Student: What is the target? I have its sequence and that of a starting nanobody.

Target: MSHNNDSVRNKLIEITDKGLMLKAIALNVGIDVNDLSRFKGGMECLKQSDIEVLSEYLNAVVIPQWNSVTRELSPKREISFDLLRELD

Nanobody: QVQLVESGGGLVQAGASLRLSCAASGSGLSDNTARMGWYRQAPGKQRELVAAIFVRVGLTNYADSVKGRFTISRDRAKNMVYLQMNSLKPEDTAVYYCNFIYRVGGSREESWGQGTQVTVSS

Here is the predicted structure of the unmutated complex.
Amino acid sequence: MSHNNDSVRNKLIEITDKGLMLKAIALNVGIDVNDLSRFKGGMECLKQSDIEVLSEYLNAVVIPQWNSVTRELSPKREISFDLLRELD
Amino acid sequence: QVQLVESGGGLVQAGASLRLSCAASGSGLSDNTARMGWYRQAPGKQRELVAAIFVRVGLTNYADSVKGRFTISRDRAKNMVYLQMNSLKPEDTAVYYCNFIYRVGGSREESWGQGTQVTVSS
């Protein structure tokens, strides 16, 4: 599948604007946070394999403040139940 | 350096189940792993993602063709990742590879296993 770098960058901007910390995203996908910051800012500094993994992660993430993630939601396209129990 | 070894492949009839295992060894495994995944490659085709787990957040991702039939899981204590494959179809015939994304001394690293053959006969 072809990944549009600009589409992934726009999703990264959207997710971080809605409150998910860039450092947390970097840790969760295994990308250096400085490279991720530069990518967010417009640089083409990530390998395509990194962009694919980043896209995979961003498409699966649901920001909890948009919906209740407890008793009202199925975990299909959302942060998993195990994540909710381990959030700090 | 993390080393990965897959096992559990074989020849089965359609509708059967198999459980693939991936054993990881090496320094720095448990606290430095970001993502574990299973990929497959059929003859003449490109390697494709089957299932992945982002281990820090517990978020899982599955290919559409395997949703509801395959389950990725891990055993943190044994440094193992598993792929439970139920309701196998001939289309699932492929070499299955495990893949880990992790950090060593702050650097991102990626390891692949050697692959295990799964053959599903009709």

Tutor: It is a bacterial transcriptional regulator, or possibly one domain of it. The structures and binding outcomes here all come from computer models of the complex, not from measurement.

Student: Where is the site?

Tutor: It spans two mostly helical stretches of the target, Leu27 to Ile31 and Ser49 to Val61. Numbering runs sequentially along each chain, without an antibody scheme. Every swap is in the nanobody, and each mutant is built on and compared with the current lead, initially the starting design.

Student: What does Arg35Lys in CDR1 do?

Tutor: It is predicted to diminish binding. The positive charge stays, but neither version docks reliably in the model, so there are no contacts to explain the drop.

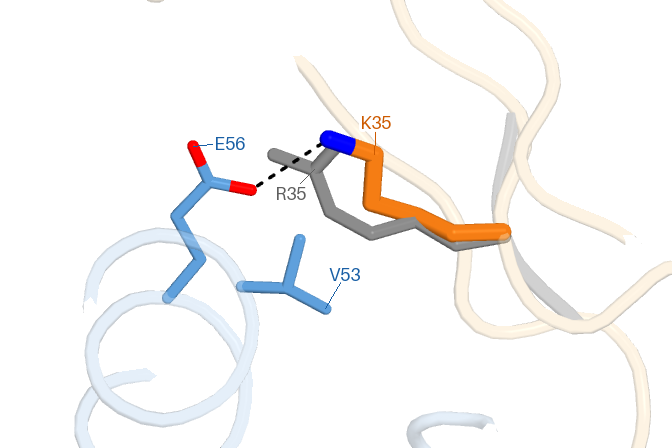
Arg35Lys near target Val53 and Glu56, the old binder overlaid on the new pose, with the old side chain gray, the new orange and target residues blue. The close-ups each come from a single predicted structure, whose polar contacts are dashed; a bond that most other predictions lack is treated as absent in the text.

Student: And Phe54Trp with Arg56Ile, in CDR2?

Tutor: That mutant scores below the start. A larger ring and a hydrophobic replacement for arginine still leave the nanobody's placement uncertain.

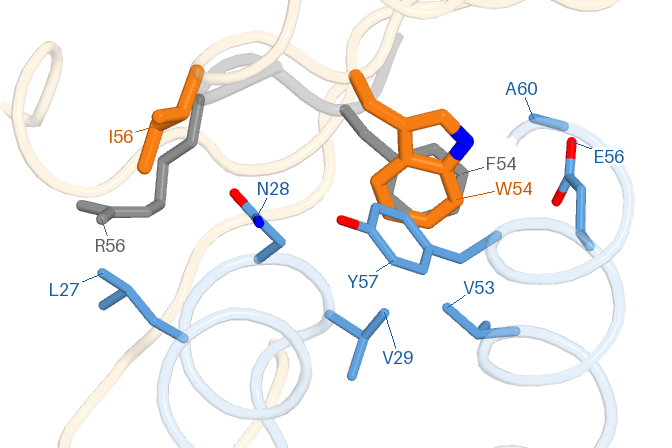
Phe54Trp and Arg56Ile with target Leu27, Asn28, Val53, Glu56 and Tyr57.

Student: How about Ala34Thr, Val57Leu, Asn61Ser and Arg108Leu, across all three CDRs?

Tutor: Predicted binding is reduced. With no dependable complex before or after, no single swap can be blamed.

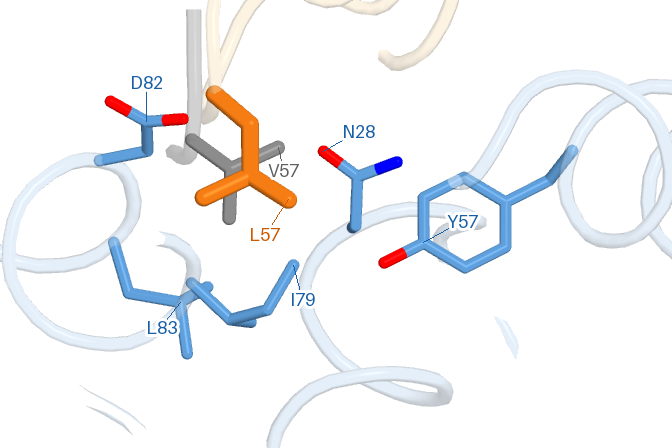
Val57Leu with target Asn28 and Tyr57.

Student: What about Arg56Gly and Val57Thr?

Tutor: Predicted binding is essentially unchanged. Thr57 rests against target Asn28, while Gly56, lacking a side chain, makes no consistent contact. The start remains the current lead.

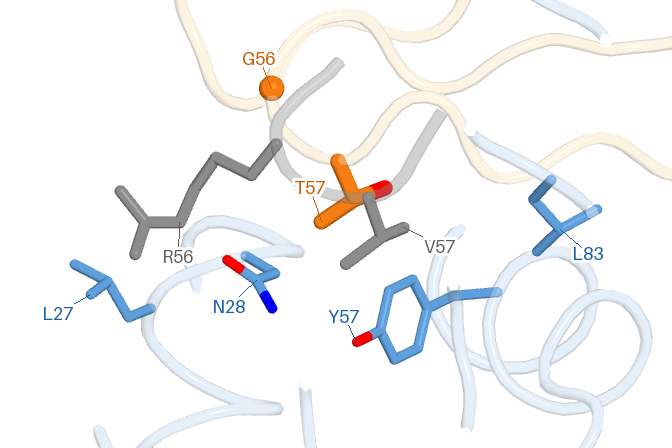
Val57Thr and Arg56Gly with target Leu27, Asn28 and Tyr57.

Student: Suppose Phe54Trp and Arg56Ile come with Ala34Leu and CDR3's Ile101Leu?

Tutor: This is predicted to boost binding, and becomes the current lead. A defined interface appears. Trp54 lies against target Val53, Glu56 and Tyr57, Ile56 against Leu27 and Asn28, and Leu101 against Val53, while Leu34 grazes Leu27 through Gly30. Burying these hydrophobic side chains plausibly anchors the nanobody. The CDR2 pair did not help alone, so one or both leucines seem necessary.

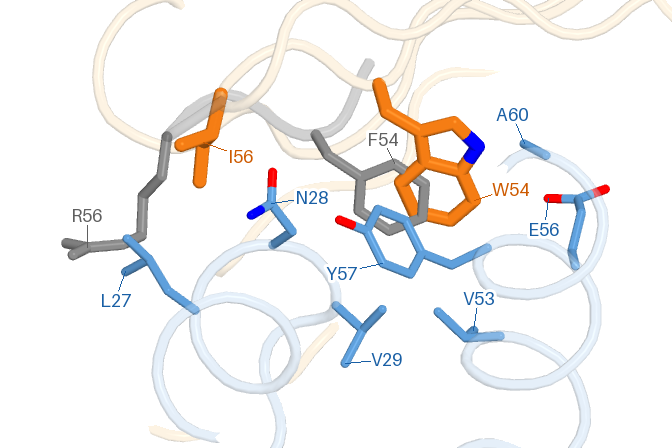
Phe54Trp and Arg56Ile with target Leu27, Asn28, Val53, Glu56 and Tyr57.

Student: From there, what do Leu34Trp, Ile56Arg, Val57Pro and Asn61Gly do?

Tutor: They score far below the current lead, and the docking becomes unreliable. Among the parent's contacts, Val57 hydrogen-bonds through its backbone to target Asn28, and Asn61 touches Ala60. Proline has no backbone NH and restricts the loop's shape, so it is one suspect among four.

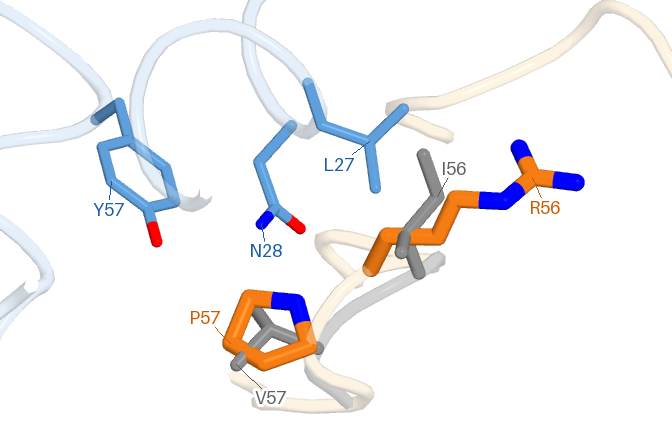
Ile56Arg and Val57Pro, overlaid on the earlier pose, with target Leu27, Asn28 and Tyr57.

Student: And Arg35Tyr, Trp54Tyr, Val57Pro and Leu101Phe?

Tutor: Predicted binding is greatly reduced, with no clear placement. Tyrosine cannot reproduce Arg35's salt bridge to target Glu56, and the side chains meeting Val53 and Asn28 change too, so the cause may be shared.

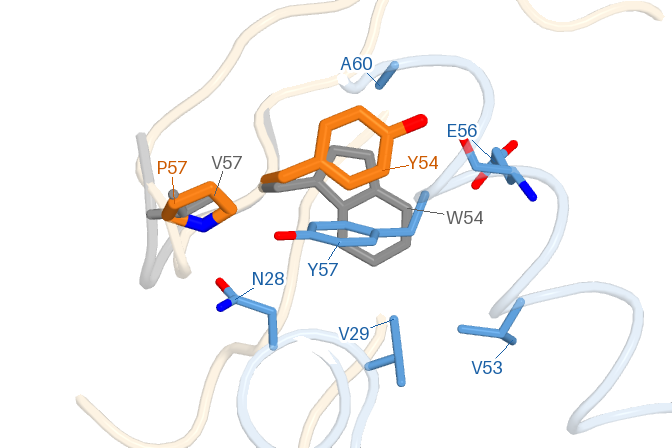
Trp54Tyr and Val57Pro, overlaid on the earlier pose, with target Asn28, Val53, Glu56 and Tyr57.

Student: What happens with Trp54Met alone?

Tutor: It is predicted to diminish binding sharply, and the defined complex is lost. Methionine is hydrophobic but slim and flexible. Covering target Val53, Glu56 and Tyr57 apparently takes a broad, flat ring.

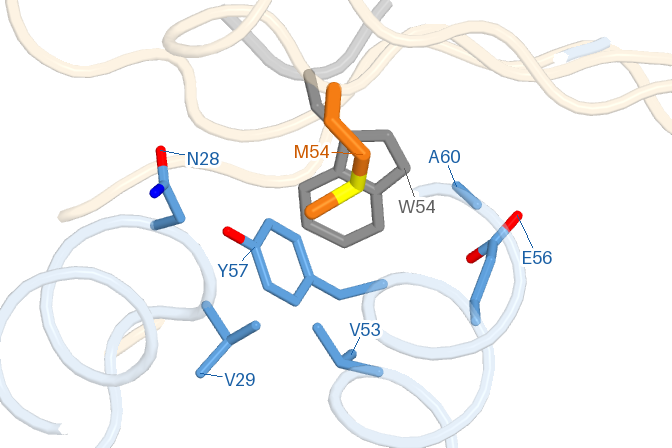
Trp54Met with target Val53, Glu56 and Tyr57.

Student: And Leu101Pro?

Tutor: It scores far below the current lead, without a trustworthy fit. Proline probably cannot reach target Val53 as leucine does, and may distort CDR3.

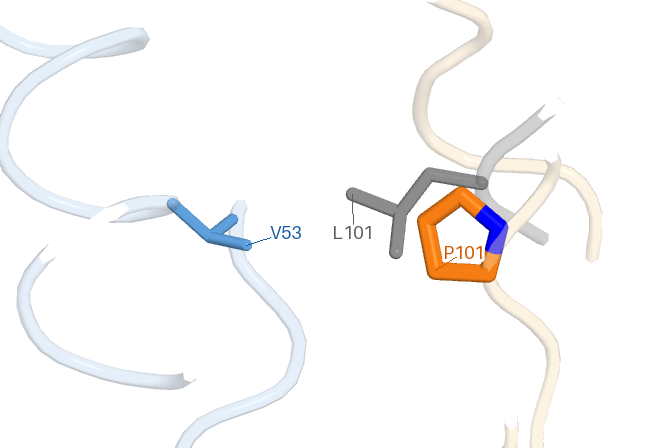
Leu101Pro with target Val53.

Student: What about Leu34Asn?

Tutor: Predicted binding is heavily reduced, and the nanobody no longer settles. Leu34 only brushes target Leu27 through Gly30, so contacts hardly account for this. Asparagine is similar in size but polar, suggesting that hydrophobic character matters, perhaps in shaping the loops.

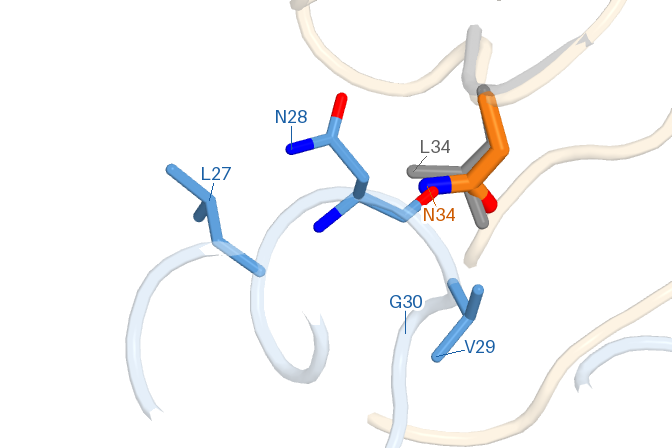
Leu34Asn, overlaid on the earlier pose, with target Leu27 through Gly30.

Student: How does Arg35Lys fare in this background?

Tutor: It is predicted to boost binding greatly, and is carried forward. Arg35 both pressed against target Glu56 and formed a salt bridge with it, whereas Lys35 keeps just the bridge. Its smaller charged tip may fit more easily, though the contacts don't explain so large a gain. The same swap hurt the starting design, so its value seems to depend on the surrounding interface.

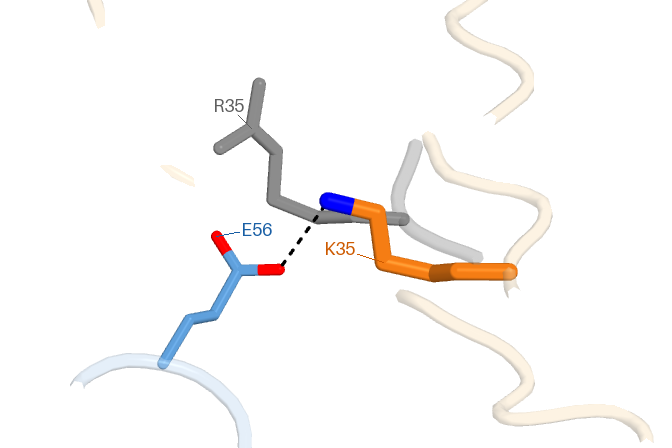
Arg35Lys with target Glu56.

Student: What does Leu59Ala in CDR2 do?

Tutor: It scores below the current lead. Leu59 nestles against target Ala60 and Val61, which alanine scarcely reaches, so less hydrophobic surface is probably buried.

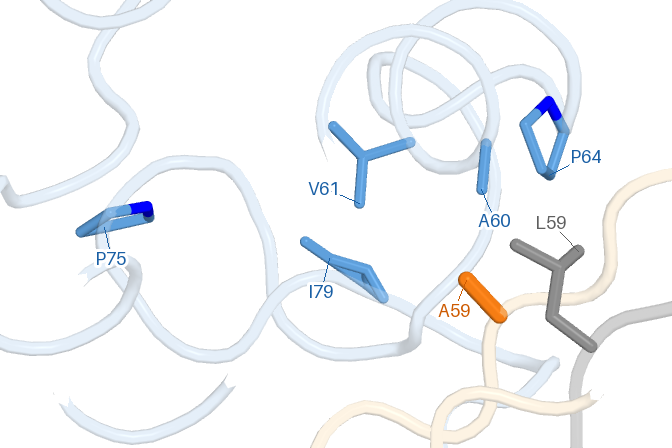
Leu59Ala with target Ala60 and Val61.

Student: And Gly28Ala in CDR1 with Arg103Met in CDR3?

Tutor: Predicted binding is improved, and both join the current lead. Nanobody position 28 has no lasting target contact either way. Met103 sits against target Gly30, which arginine only skimmed. An uncharged chain may suit the backbone that glycine leaves exposed, but alanine could also help by stiffening CDR1.

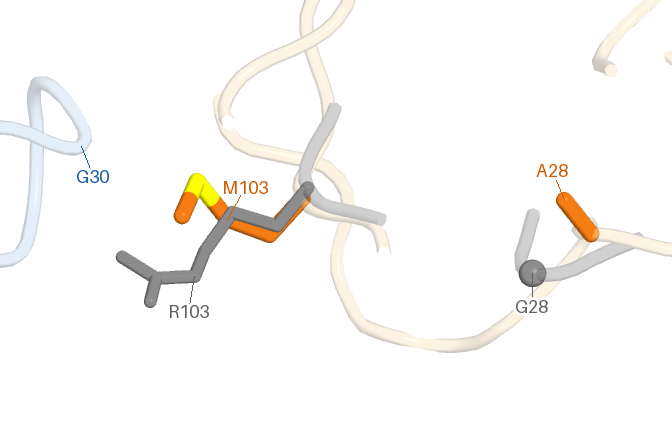
Arg103Met and Gly28Ala, with target Gly30.

Student: What about Leu34Tyr?

Tutor: The mutant scores far below the current lead, and its placement is uncertain. Leucine's light contact with target Leu27 through Gly30 may leave too little room for a ring, consistent with the earlier mutant containing Trp34.

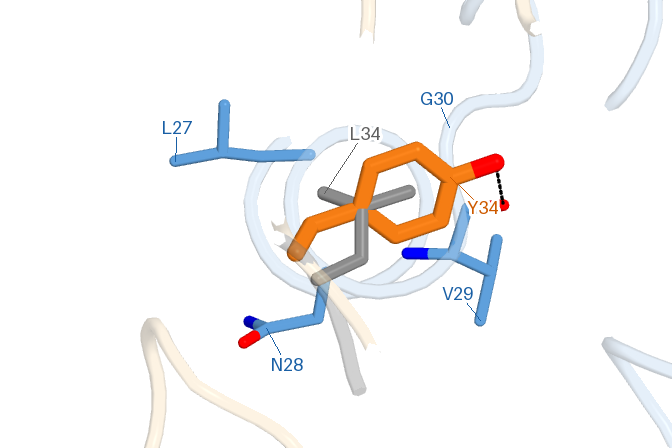
Leu34Tyr with target Leu27 through Gly30.

Student: And reverting with Trp54Phe?

Tutor: That is predicted to diminish binding. Phenylalanine still meets target Val53, Glu56 and Tyr57. Nanobody Leu59 gains contact with Tyr57, and Asn61 a hydrogen bond to Glu56's backbone, but Met103 leaves Gly30 and Arg108 leaves Val53. The smaller ring seems to let the nanobody shift at CDR3's expense.

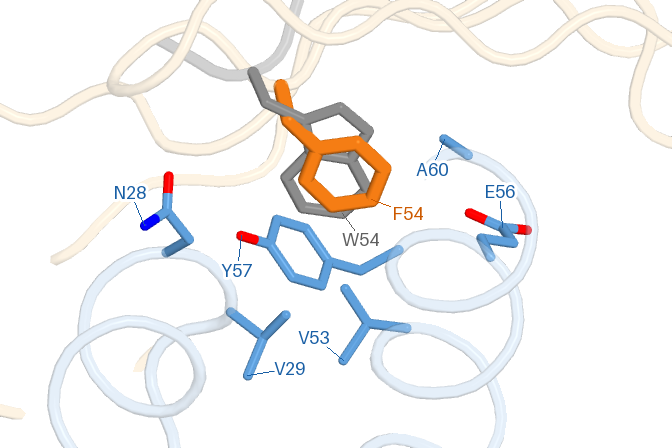
Trp54Phe with target Val53, Glu56 and Tyr57.

Student: What do Leu34Lys and Arg108Asn do?

Tutor: Predicted binding is much reduced, although Lys34 adds a hydrogen bond to the backbone of target Leu27. Arg108 hydrogen-bonds to the backbones of target Val29, Gly30 and Ser49 and to Ser49's side chain, lies along Asp50 and Val53, and forms a salt bridge with Asp50. Shorter, neutral Asn108 keeps the Val29 and Gly30 bonds and hydrogen-bonds to Asp50, but loses the bridge, Ser49 and Val53. Either swap could be costly, given position 34's sensitivity.

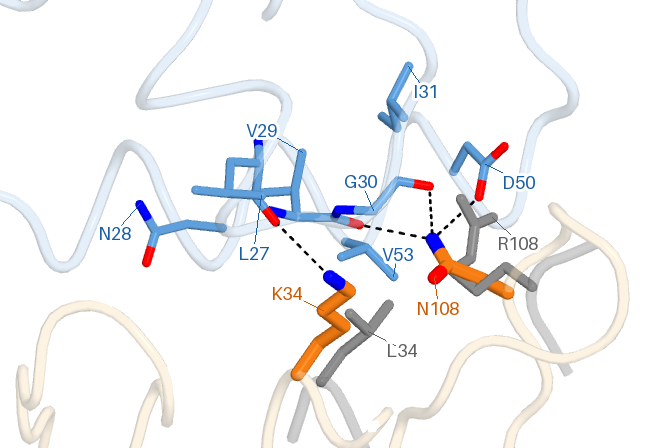
Arg108Asn and Leu34Lys with target Leu27, Val29, Gly30, Asp50 and Val53.

Student: How about Lys35Asn, Trp54Tyr, Ile56Pro and Arg108Glu?

Tutor: Together they score far below the current lead, with no reliable complex. The positive partners of target Glu56 and Asp50 both disappear, and Glu108 would likely repel Asp50. The two CDR2 swaps may add to the damage.

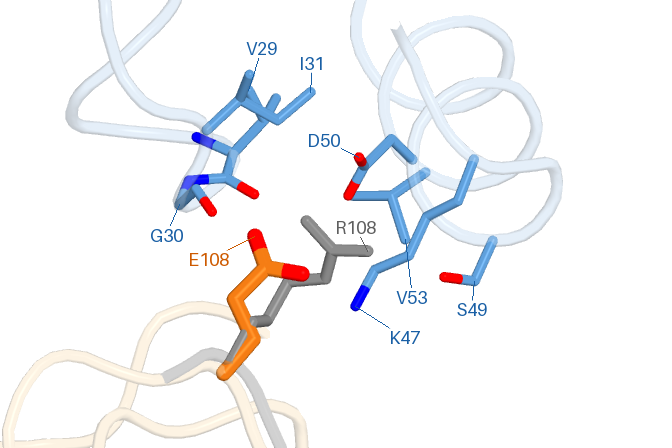
Arg108Glu, overlaid on the earlier pose, with target Val29, Gly30, Ser49, Asp50 and Val53.

Student: And Lys35Arg, Trp54Phe, Ile56Arg and Leu59Ala?

Tutor: They are predicted to diminish binding severely. All four positions keep their target partners, and Phe54 adds Ala60. However, framework Tyr39 loses its hydrogen bond to target Glu56, and nanobody Val57 loses hold of Asn28. Three of these swaps go in directions already disfavored singly, so their costs may accumulate.

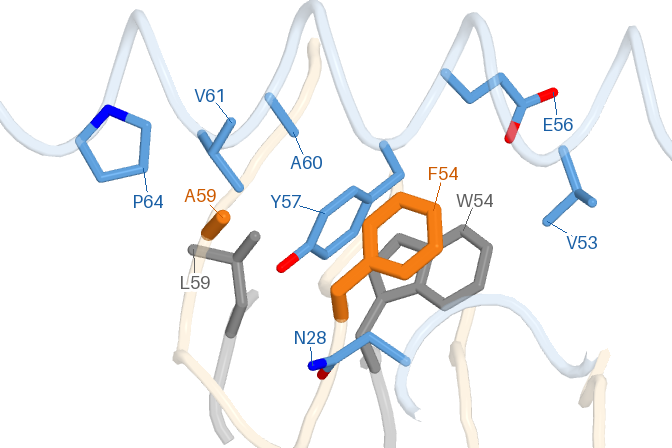
Trp54Phe and Leu59Ala with target Val53, Glu56, Tyr57, Ala60 and Val61.

Student: What about Trp54Phe with Leu59Gln?

Tutor: Predicted binding is reduced. Phe54 trades target Val53 for Ala60, and polar Gln59 only brushes Ala60, Val61 and Val62. Nanobody Asn61 again bonds to Glu56's backbone, while Met103 loses Gly30 and Arg108 loses Val53 and its bond to Ser49's backbone. This resembles Trp54Phe alone, so glutamine's share is unclear.

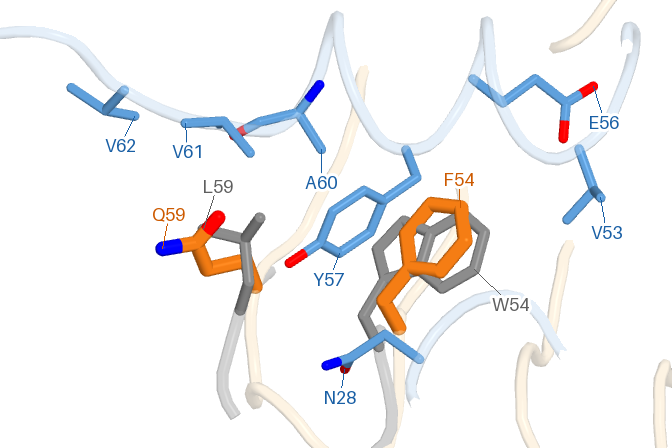
Trp54Phe and Leu59Gln with target Val53, Glu56, Tyr57, Ala60 and Val61.

Student: Which design is best overall?

Tutor: The one carrying Gly28Ala, Ala34Leu, Arg35Lys, Phe54Trp, Arg56Ile, Ile101Leu and Arg103Met. It scores far above the start, with a confidently modeled interface.

Its sequence is: QVQLVESGGGLVQAGASLRLSCAASGSALSDNTLKMGWYRQAPGKQRELVAAIWVIVGLTNYADSVKGRFTISRDRAKNMVYLQMNSLKPEDTAVYYCNFLYMVGGSREESWGQGTQVTVSS

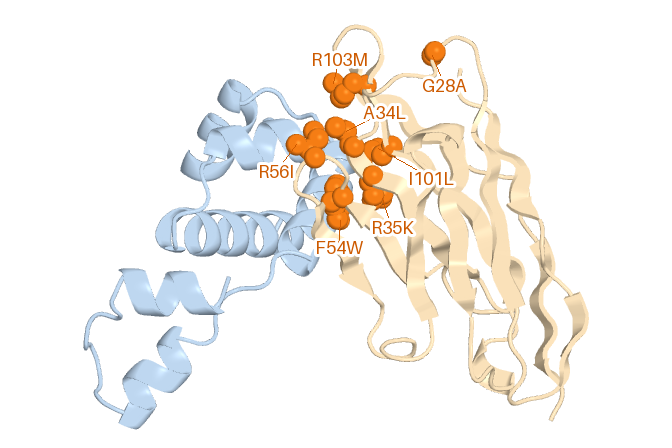
The final complex, with the target pale blue, the nanobody pale orange and side chains that differ from the start as orange spheres.

Student: So what does this target want from a binder?

Tutor: The predictions favor hydrophobic packing alongside positive partners for two acidic residues. Trp54 covers target Val53, Glu56 and Tyr57, and outperforms both phenylalanine and methionine. Leu101 also meets Val53, Leu59 covers Ala60 and Val61, and Leu34 matters despite its light contact. Ile56 beside Leu27 and Asn28, and Met103 against Gly30, fit this pattern, though neither swap is tested alone.

For target Glu56, the models prefer lysine over arginine at nanobody position 35 once the interface is established, with Tyr39 adding a hydrogen bond. They favor keeping Arg108, which pairs with Asp50 and bonds to nearby backbone, and Val57, whose backbone holds Asn28, although those positions only change in combinations.

They disfavor polar or aromatic residues at 34, smaller side chains at 54 and 59, and proline at 101. Mutants with proline at 56 or 57, or without the positive charge at 35 or 108, are also predicted to bind less well.